Nanobody mutations against a CopG domain-containing protein

The target was a bacterial protein containing a ribbon-helix-helix CopG domain, and the binder was a nanobody (VHH). The site lay mainly along one helix of the target and the loop following it, and extended onto a helix near the C terminus. All structures and binding outcomes here were computed, and none was tested by experiment.

Target sequence: MEAVGLLRKIAQELQLTEEDLIRQGLRAFLEQRIRELRAEWIEITGRYGVAGVEEMEARYREGTLKEADTWRDLQRLDRLEYQIEQLQRLLETLS

Starting nanobody: QVQLQESGGGLVQPGGSLRLSCAASGFTPSILRMSWVRQAPGEGREWVSSIILATGATYYADSVKGRFTIARDNVKNTLYLLMDSLKSDDTAVYYCAKLEQIGSYLDVKSYWGQGTQVTVSS

Structure prediction before any mutation:
């Protein structure tokens, strides 16, 4: 109940409907979360010179990756792609 | 379509220096990252260095840290790799690559240049 009261107060002060505030706030939250995850995805793929998990897995199986911790980075990259894709689906539900 | 052209390779002695250049058609906001990747004869491609265009953050493979520097010139739309203290193990064809967003957040495409040969031998 306190969260609902806060939403109403903020919506009133910003001259938004509560529905618009929820939609805009959730969109901003999801977009920021995606940007954070994408920054890490860009960094990892940059270290290996690949465009994503599929290419990194192929290079790992070939034995052509020379970095230490390649397995850990591949696991993290796979998780990042999954998380970004799920957040994109949530973001699409707000339109 | 080829949008990247490398130059500056050559023959140098161990301990020498080279500067590689990569001329790009432009540095647009859709470009997420630019990189140098090398390939020695009979080996797979080895990532060397990257720069994140939005932030300027730079990253290096362990094998080149402290010896190589990636830099960019936004006026000339040129990416550089400054290579110092070269070793025979650095002998390779060096490619410039860019990663560009072409759609949604993970919809990307890599573009590569033709490569420039670096040979380190006495």

Residues were numbered sequentially along each chain, without an antibody numbering scheme. In the starting model, the nanobody's CDR3 residues Leu99, Leu106 and Val108 gathered around target Trp41, while Gln101 and Tyr105 engaged target Arg38. CDR1 lay against target Ile42, and framework Trp47 covered the end of the target helix near Gly46. Each step was made on, and compared with, the best design so far, called the template.

The first step changed leucine 106 to tyrosine in CDR3, and predicted binding was reduced. The leucine had rested against target Trp41, Glu81, Ile84 and Glu85. The variant could not be placed reliably on the target, so a poor fit of the larger ring between the helices was only an inference. Leucine stayed.

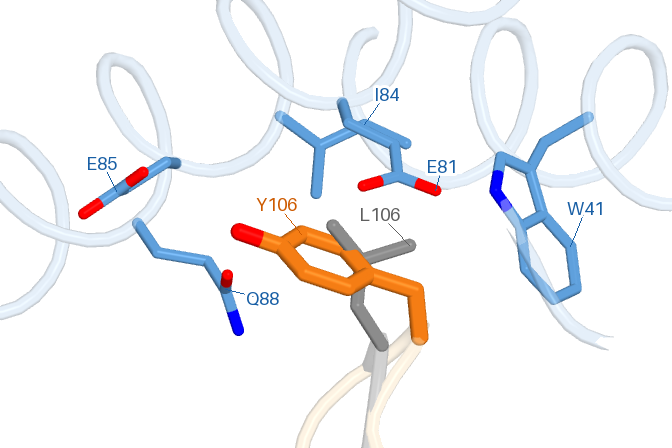
Leucine 106 to tyrosine, with the old side chain gray, the new one orange, and target residues including Trp41, Glu81 and Ile84 blue. Dashes in these pictures mark polar contacts in a single prediction; the text follows the consensus of the predictions, so the two can differ.

Mutating tyrosine 105 to tryptophan, also in CDR3, gave higher predicted affinity. The tyrosine had touched target Ile34, Arg38 and Gln88, and the tryptophan kept these partners while reaching Glu31 and Arg35. Its backbone still hydrogen-bonded to Arg38, though no longer to Gln88. Wider coverage of the helix may have outweighed that loss and the loss of contacts from binder Ile52 to target Ile42 and binder Leu106 to target Glu85. This variant became the template.

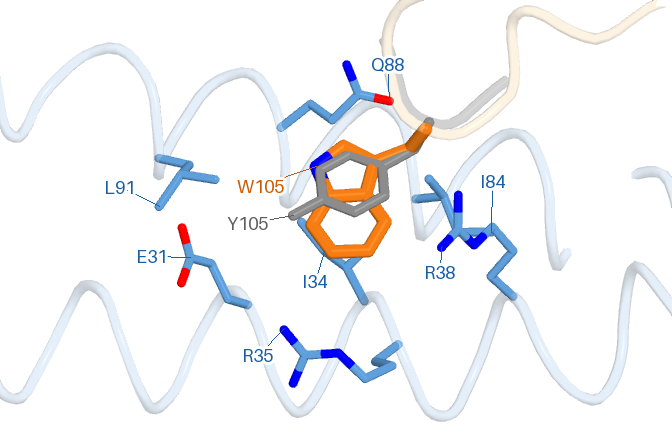
Tyrosine 105 to tryptophan beside target Glu31, Ile34, Arg35, Arg38 and Gln88.

For leucine 99 to tyrosine in CDR3, the predicted effect was strongly negative. The leucine had lain against target Trp41, and no dependable bound arrangement emerged without it. A long, rigid ring with a polar tip probably suited that space poorly. The mutation was dropped.

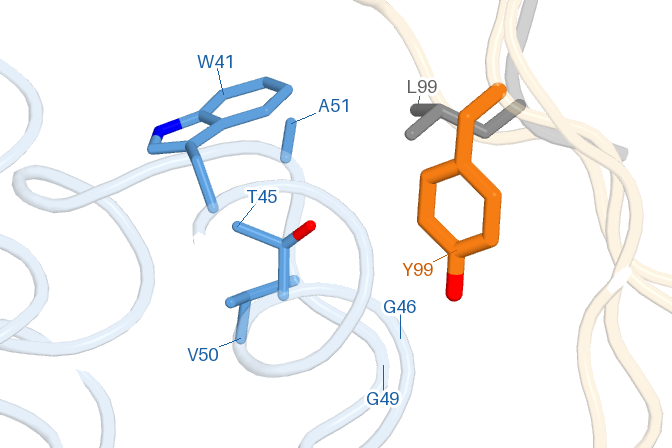
Leucine 99 to tyrosine near target Trp41, Thr45, Val50 and Ala51.

Changing arginine 33 to tryptophan in CDR1 greatly improved predicted binding. The arginine had touched target Ile42 and Gly46 and hydrogen-bonded to Thr45 and the Ile42 backbone. Tryptophan kept the Thr45 bond and spread across Ile42, Thr45, Gly46, Gly49 and Val50. Glycines leave the main chain exposed, which plausibly offered a good seat for a flat ring.

Elsewhere, binder Ser50 gained a hydrogen bond to the target Gly46 backbone, binder Tyr59 gained one to target Glu43, and binder Leu99 reached target Ala51. The framework lost its Glu43 salt bridge to target Lys66 and its Trp47 packing against target Gly46. Trp33 joined Trp105 in the template.

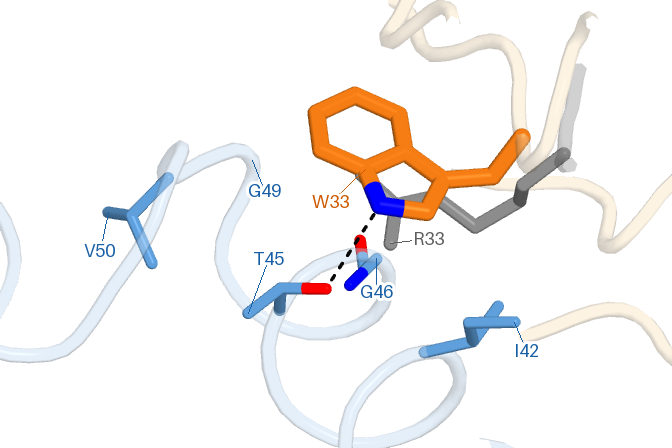
Arginine 33 to tryptophan with target Ile42, Thr45, Gly46, Gly49 and Val50.

Reverting tryptophan 105 to tyrosine left predicted binding essentially unchanged. Tyrosine gave up target Glu31 and Arg35 but lay against Arg38 and Leu91, keeping Ile34, Gln88 and the backbone hydrogen bond to Arg38. The earlier advantage of tryptophan thus seemed to depend on the rest of the interface. The template kept Trp105.

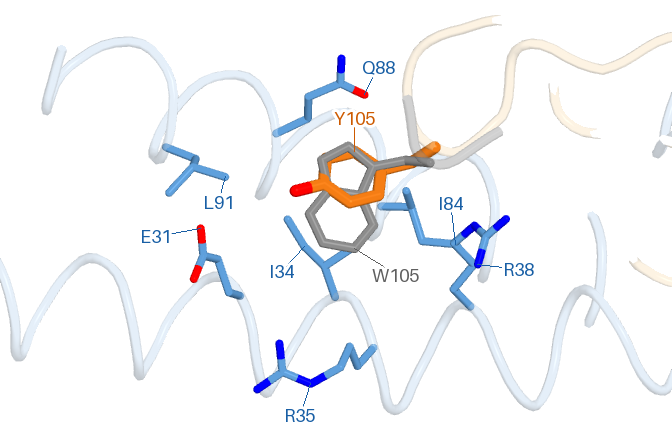
Tryptophan 105 to tyrosine among target Ile34, Arg38, Gln88 and Leu91.

Predicted affinity was lower after mutation of leucine 99 to phenylalanine. Both side chains touched target Trp41 and Ala51, and binder Ile52 gained a contact with target Gly46, so the contacts did not explain the decline. Together with the tyrosine result, it suggested that a branched aliphatic group fitted here better than a ring. Leu99 was retained.

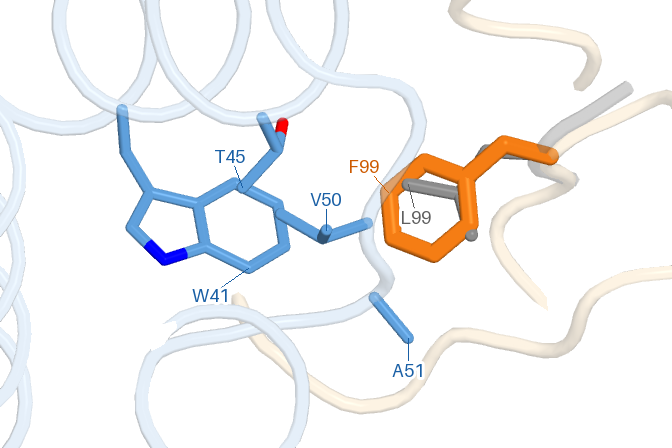
Leucine 99 to phenylalanine next to target Trp41 and Ala51.

Changing leucine 99 to glutamate sharply reduced predicted binding. The contacts with target Trp41 and Ala51 gave way to a complex too uncertain to interpret. Burying a negative charge against these nonpolar residues was the likely cost, and the template stood.

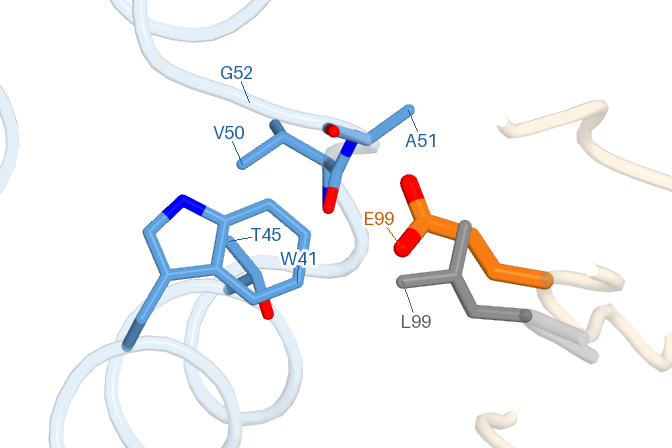
Leucine 99 to glutamate, with the variant overlaid on the template's pose near target Trp41 and Ala51.

In CDR2, serine 50 to glycine had a large negative predicted effect. The serine had sat against target Gly46 and hydrogen-bonded to its backbone, whereas glycine made no lasting contact. Binder Trp47 also lost touch with target Tyr48. The small polar side chain appeared to help anchor the end of the target helix, and it was kept.

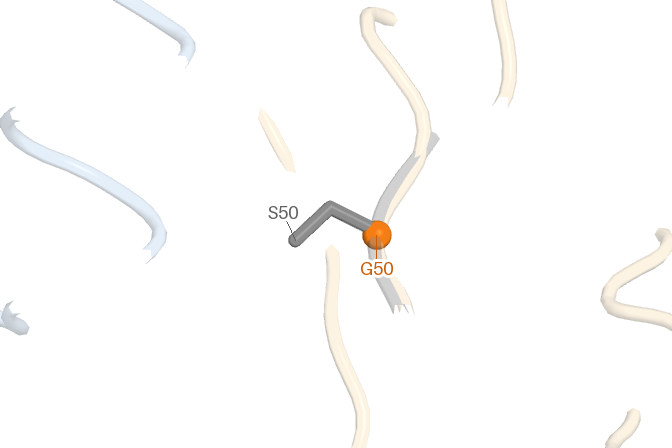
Serine 50 to glycine, with the old binder overlaid on the new pose and no target residue near enough to draw.

The next step, tryptophan 105 to methionine, made little difference to predicted affinity. Methionine lost target Glu31 and Arg35 but preserved the contacts with Ile34 and Gln88 and the backbone hydrogen bond to Arg38. A flexible hydrophobic chain was apparently enough in this setting, although it did not displace tryptophan from the template.

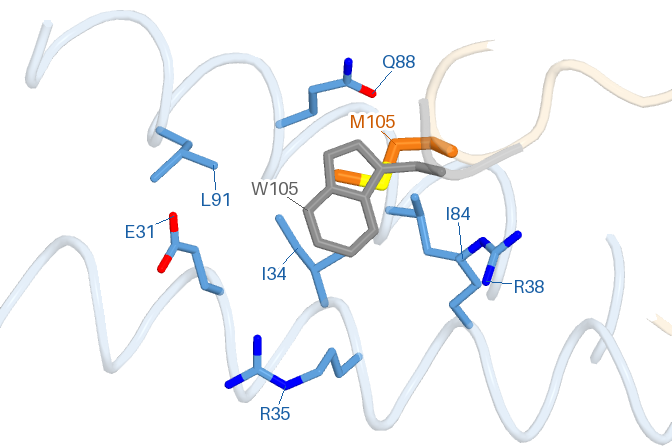
Tryptophan 105 to methionine alongside target Ile34, Arg38 and Gln88.

Three CDR3 mutations then came together: tryptophan 105 to tyrosine, aspartate 107 to asparagine and serine 110 to phenylalanine. Predicted binding was reduced. Tyr105 exchanged packing on target Glu31 and Arg35 for Arg38, and position 107 had no persistent contact before or after. Phe110 reached target Gly49, which the serine had not, and binder Leu106 regained target Glu85. Since Tyr105 alone had been neutral, the other mutations or the combination were the likelier cause, but the contacts showed no clear reason. None was kept.

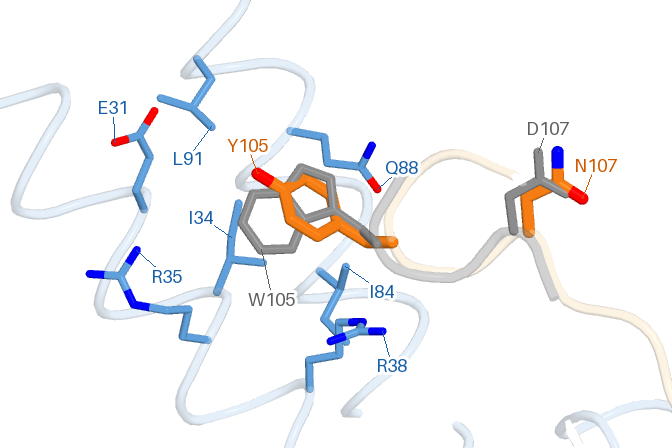
Tryptophan 105 to tyrosine and aspartate 107 to asparagine, with target Ile34, Arg38 and Gln88.

Mutation of serine 50 to tyrosine lowered predicted affinity. The ring lay against target Gly46 and Arg47, and its hydrogen bond went to the backbone of Glu43 instead of Gly46. Binder Leu32 also picked up target Arg38. The added contacts may not have compensated for fitting a bulky residue so close to the target main chain, and serine remained.

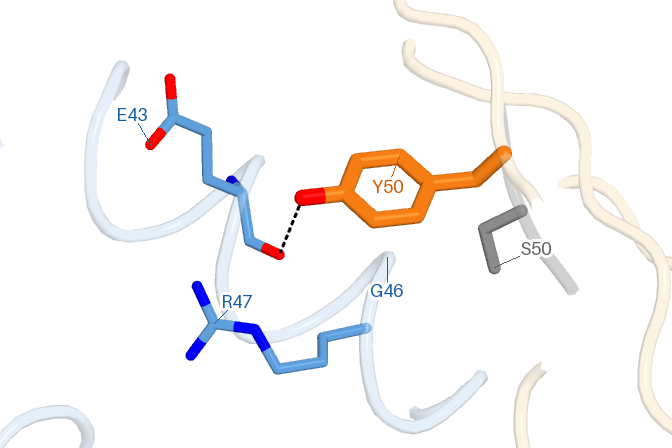
Serine 50 to tyrosine beside target Glu43, Gly46 and Arg47.

With isoleucine 52 to tyrosine in CDR2, the predicted effect was neutral. Tyrosine kept the isoleucine's contacts with target Ile42 and Glu43, added Gly46, and hydrogen-bonded to the backbones of Glu43 and Arg47. Binder Glu46 also met target Lys66. It was unclear why these extra contacts brought no gain, and the mutation was not carried forward.

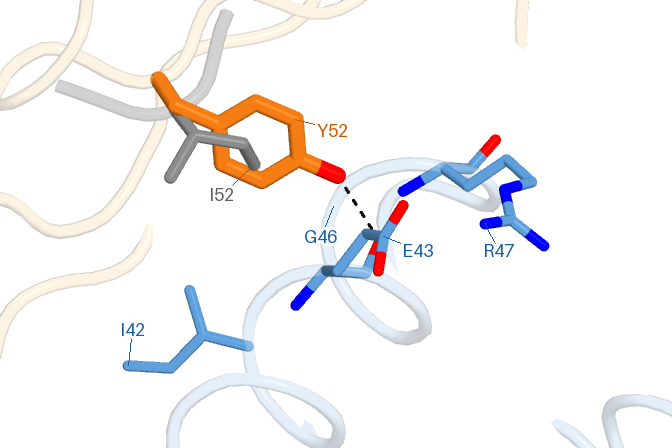
Isoleucine 52 to tyrosine with target Ile42, Glu43, Gly46 and Arg47.

Changing serine 104 to tyrosine in CDR3 left predicted affinity about level. The serine had only grazed target Gln88, and the tyrosine found no stable partner, although binder Ile52 gained target Gly46. The ring presumably stayed mostly in solvent. The template was not altered.

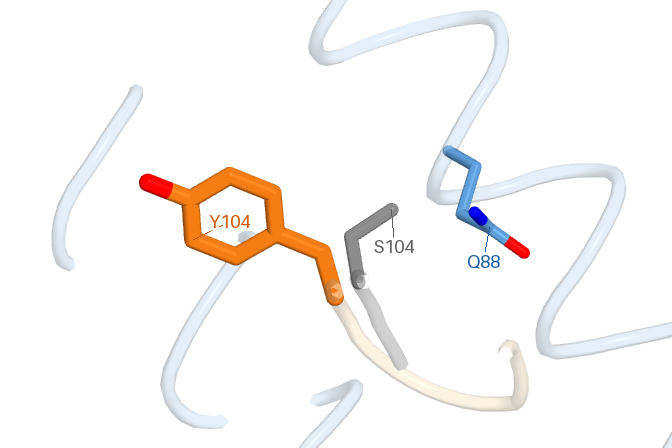
Serine 104 to tyrosine near target Gln88.

After mutation of isoleucine 52 to valine, predicted binding was about the same. The shorter side chain kept target Glu43 and traded Ile42 for Gly46. As both a larger and a smaller residue had been tolerated, position 52 seemed to make few demands on shape. Isoleucine stayed.

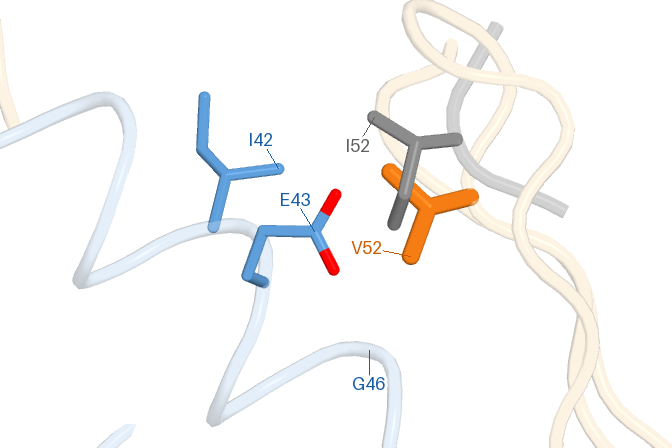
Isoleucine 52 to valine next to target Ile42, Glu43 and Gly46.

A combined step changed isoleucine 52 to methionine, leucine 99 to glutamate and leucine 106 to asparagine, and predicted affinity was far lower. In the template, Ile52 had touched target Ile42 and Glu43, and both leucines had rested on target Trp41. The variant had no trustworthy placement and was discarded. Glu99 had been severely unfavorable alone and could have accounted for the result, so little could be concluded about the other two mutations.

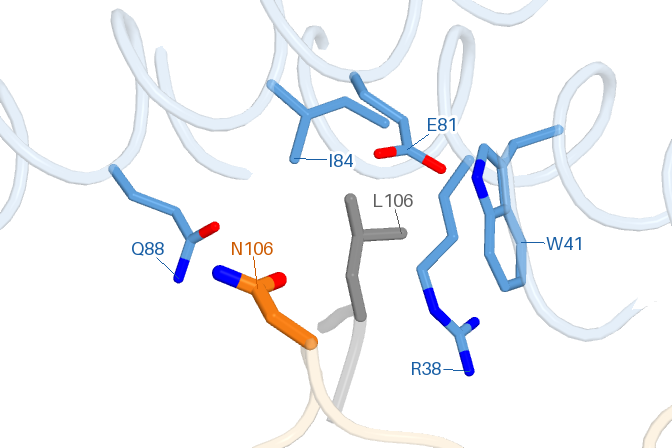
Leucine 106 to asparagine, with the variant overlaid on the template's pose near target Trp41, Glu81 and Ile84.

Serine 50 to arginine had a negative predicted effect. Arginine preserved both the contact with target Gly46 and the hydrogen bond to its backbone, and added Gly49, so no lost contact explained the outcome. As with tyrosine, size may have been the difficulty, here with a charge to accommodate as well. The template kept serine.

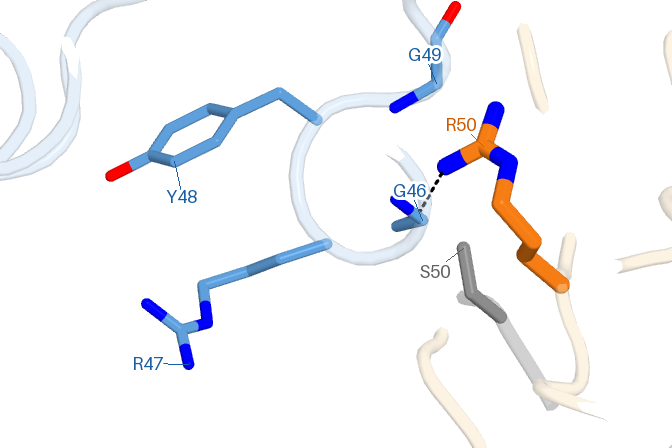
Serine 50 to arginine beside target Gly46, Arg47, Tyr48 and Gly49.

Another step combined tryptophan 33 to histidine, serine 50 to asparagine and serine 104 to arginine, and predicted binding was improved. His33 still covered target Thr45, Gly46 and Gly49. It gave up the Thr45 hydrogen bond and the packing on Ile42 and Val50, but bonded to the Val50 backbone. Asn50 hydrogen-bonded to the backbone of target Arg47 in place of Gly46. Arg104 formed a salt bridge with target Glu31, where the serine had merely brushed Gln88.

Binder Trp47 also moved from target Arg47 and Tyr48 to Gly49 and Arg59, with a hydrogen bond to the Gly49 backbone. The new charge pair and the rearranged backbone bonds were both plausible contributors, but no mutation was tested alone. All three entered the template.

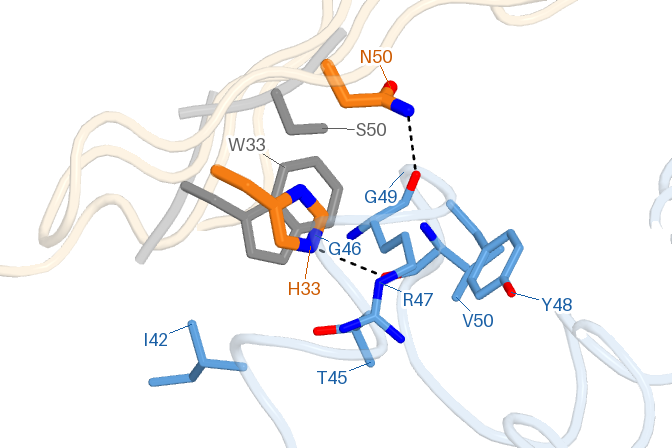
Tryptophan 33 to histidine and serine 50 to asparagine, with target Thr45, Gly46, Arg47, Gly49 and Val50.

Changing tyrosine 59 to alanine in CDR2 gave lower predicted affinity. Alanine still touched target Arg47, though a methyl group offers much less surface than a ring. Binder Trp47 slipped back to target Arg47 and Tyr48, losing Arg59 and its contact and hydrogen bond with Gly49, while binder His33 gained a bond to the target Gly46 backbone. The tyrosine may have supported the neighboring arrangement, and it was retained.

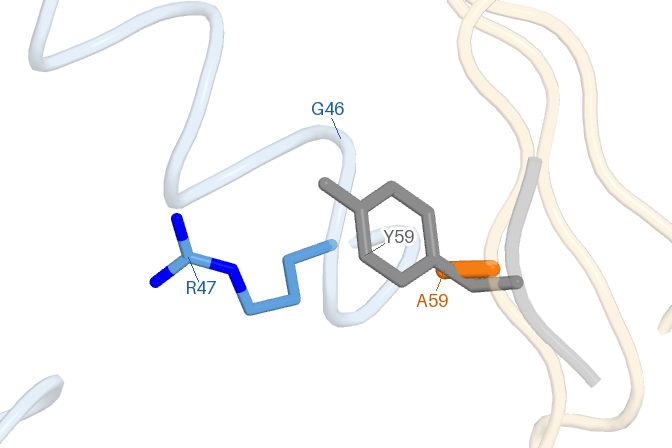
Tyrosine 59 to alanine near target Gly46 and Arg47.

Leucine 32 to phenylalanine in CDR1 was tried together with tryptophan 105 to serine and leucine 106 to phenylalanine, and predicted binding was greatly reduced. Phe32 added target Arg38 and Trp41 to the leucine's Ile42 contact, and Phe106 kept Trp41, Glu81 and Ile84. Ser105 retained the backbone bond to target Arg38 and hydrogen-bonded to Gln88, but lost all the tryptophan's packing.

Binder His33 and Trp47 also lost their hydrogen bonds to the target loop, despite new contacts for binder Asn50 and Ile52. Lost hydrophobic cover at position 105 or crowding around target Trp41 could have been responsible, but the step did not separate them. The variant was set aside.

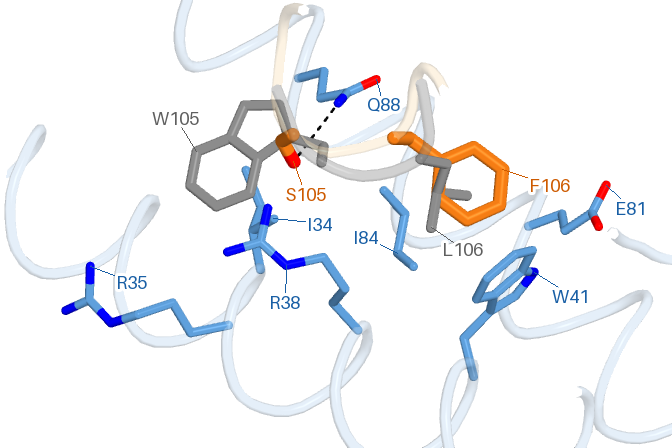
Tryptophan 105 to serine and leucine 106 to phenylalanine among target Ile34, Arg38, Trp41, Ile84 and Gln88.

The best design overall carried arginine 33 to histidine, serine 50 to asparagine, serine 104 to arginine and tyrosine 105 to tryptophan. Its predicted affinity was far higher than that of the starting nanobody, and its interface was modelled with confidence.

Final nanobody: QVQLQESGGGLVQPGGSLRLSCAASGFTPSILHMSWVRQAPGEGREWVSNIILATGATYYADSVKGRFTIARDNVKNTLYLLMDSLKSDDTAVYYCAKLEQIGRWLDVKSYWGQGTQVTVSS

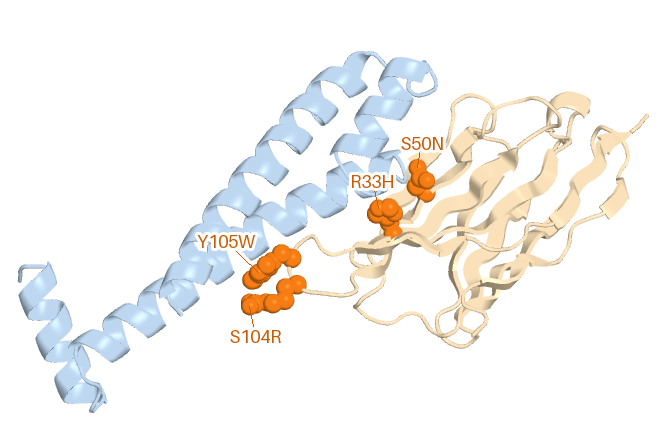
The whole final complex, with the target pale blue, the nanobody pale orange, and side chains that differ from the start as orange spheres.

Taken together, the predictions favored a binder that surrounded target Trp41 with aliphatic side chains, namely Leu99, Leu106 and the never-varied Val108. They also favored a sizeable hydrophobic residue at binder position 105, lying across target Ile34 and Gln88 with its backbone bonded to Arg38. Tryptophan served there, and tyrosine and methionine matched it in one template. Along the target stretch from Thr45 to Val50, the preferred binder had a flat ring at 33, a small hydrogen-bonding side chain at 50, and Trp47 and Tyr59 alongside. Arginine at 104, opposite target Glu31, belonged to the best combination, while position 52 tolerated different sizes.

The changes to avoid, by these predictions, were a ring or negative charge at 99, tyrosine at 106, glycine or a bulky residue at 50, and alanine at 59. Small polar residues at 105 or 106 appeared only in unfavorable combinations and remained suspect. Added contacts alone were a poor guide to higher predicted affinity.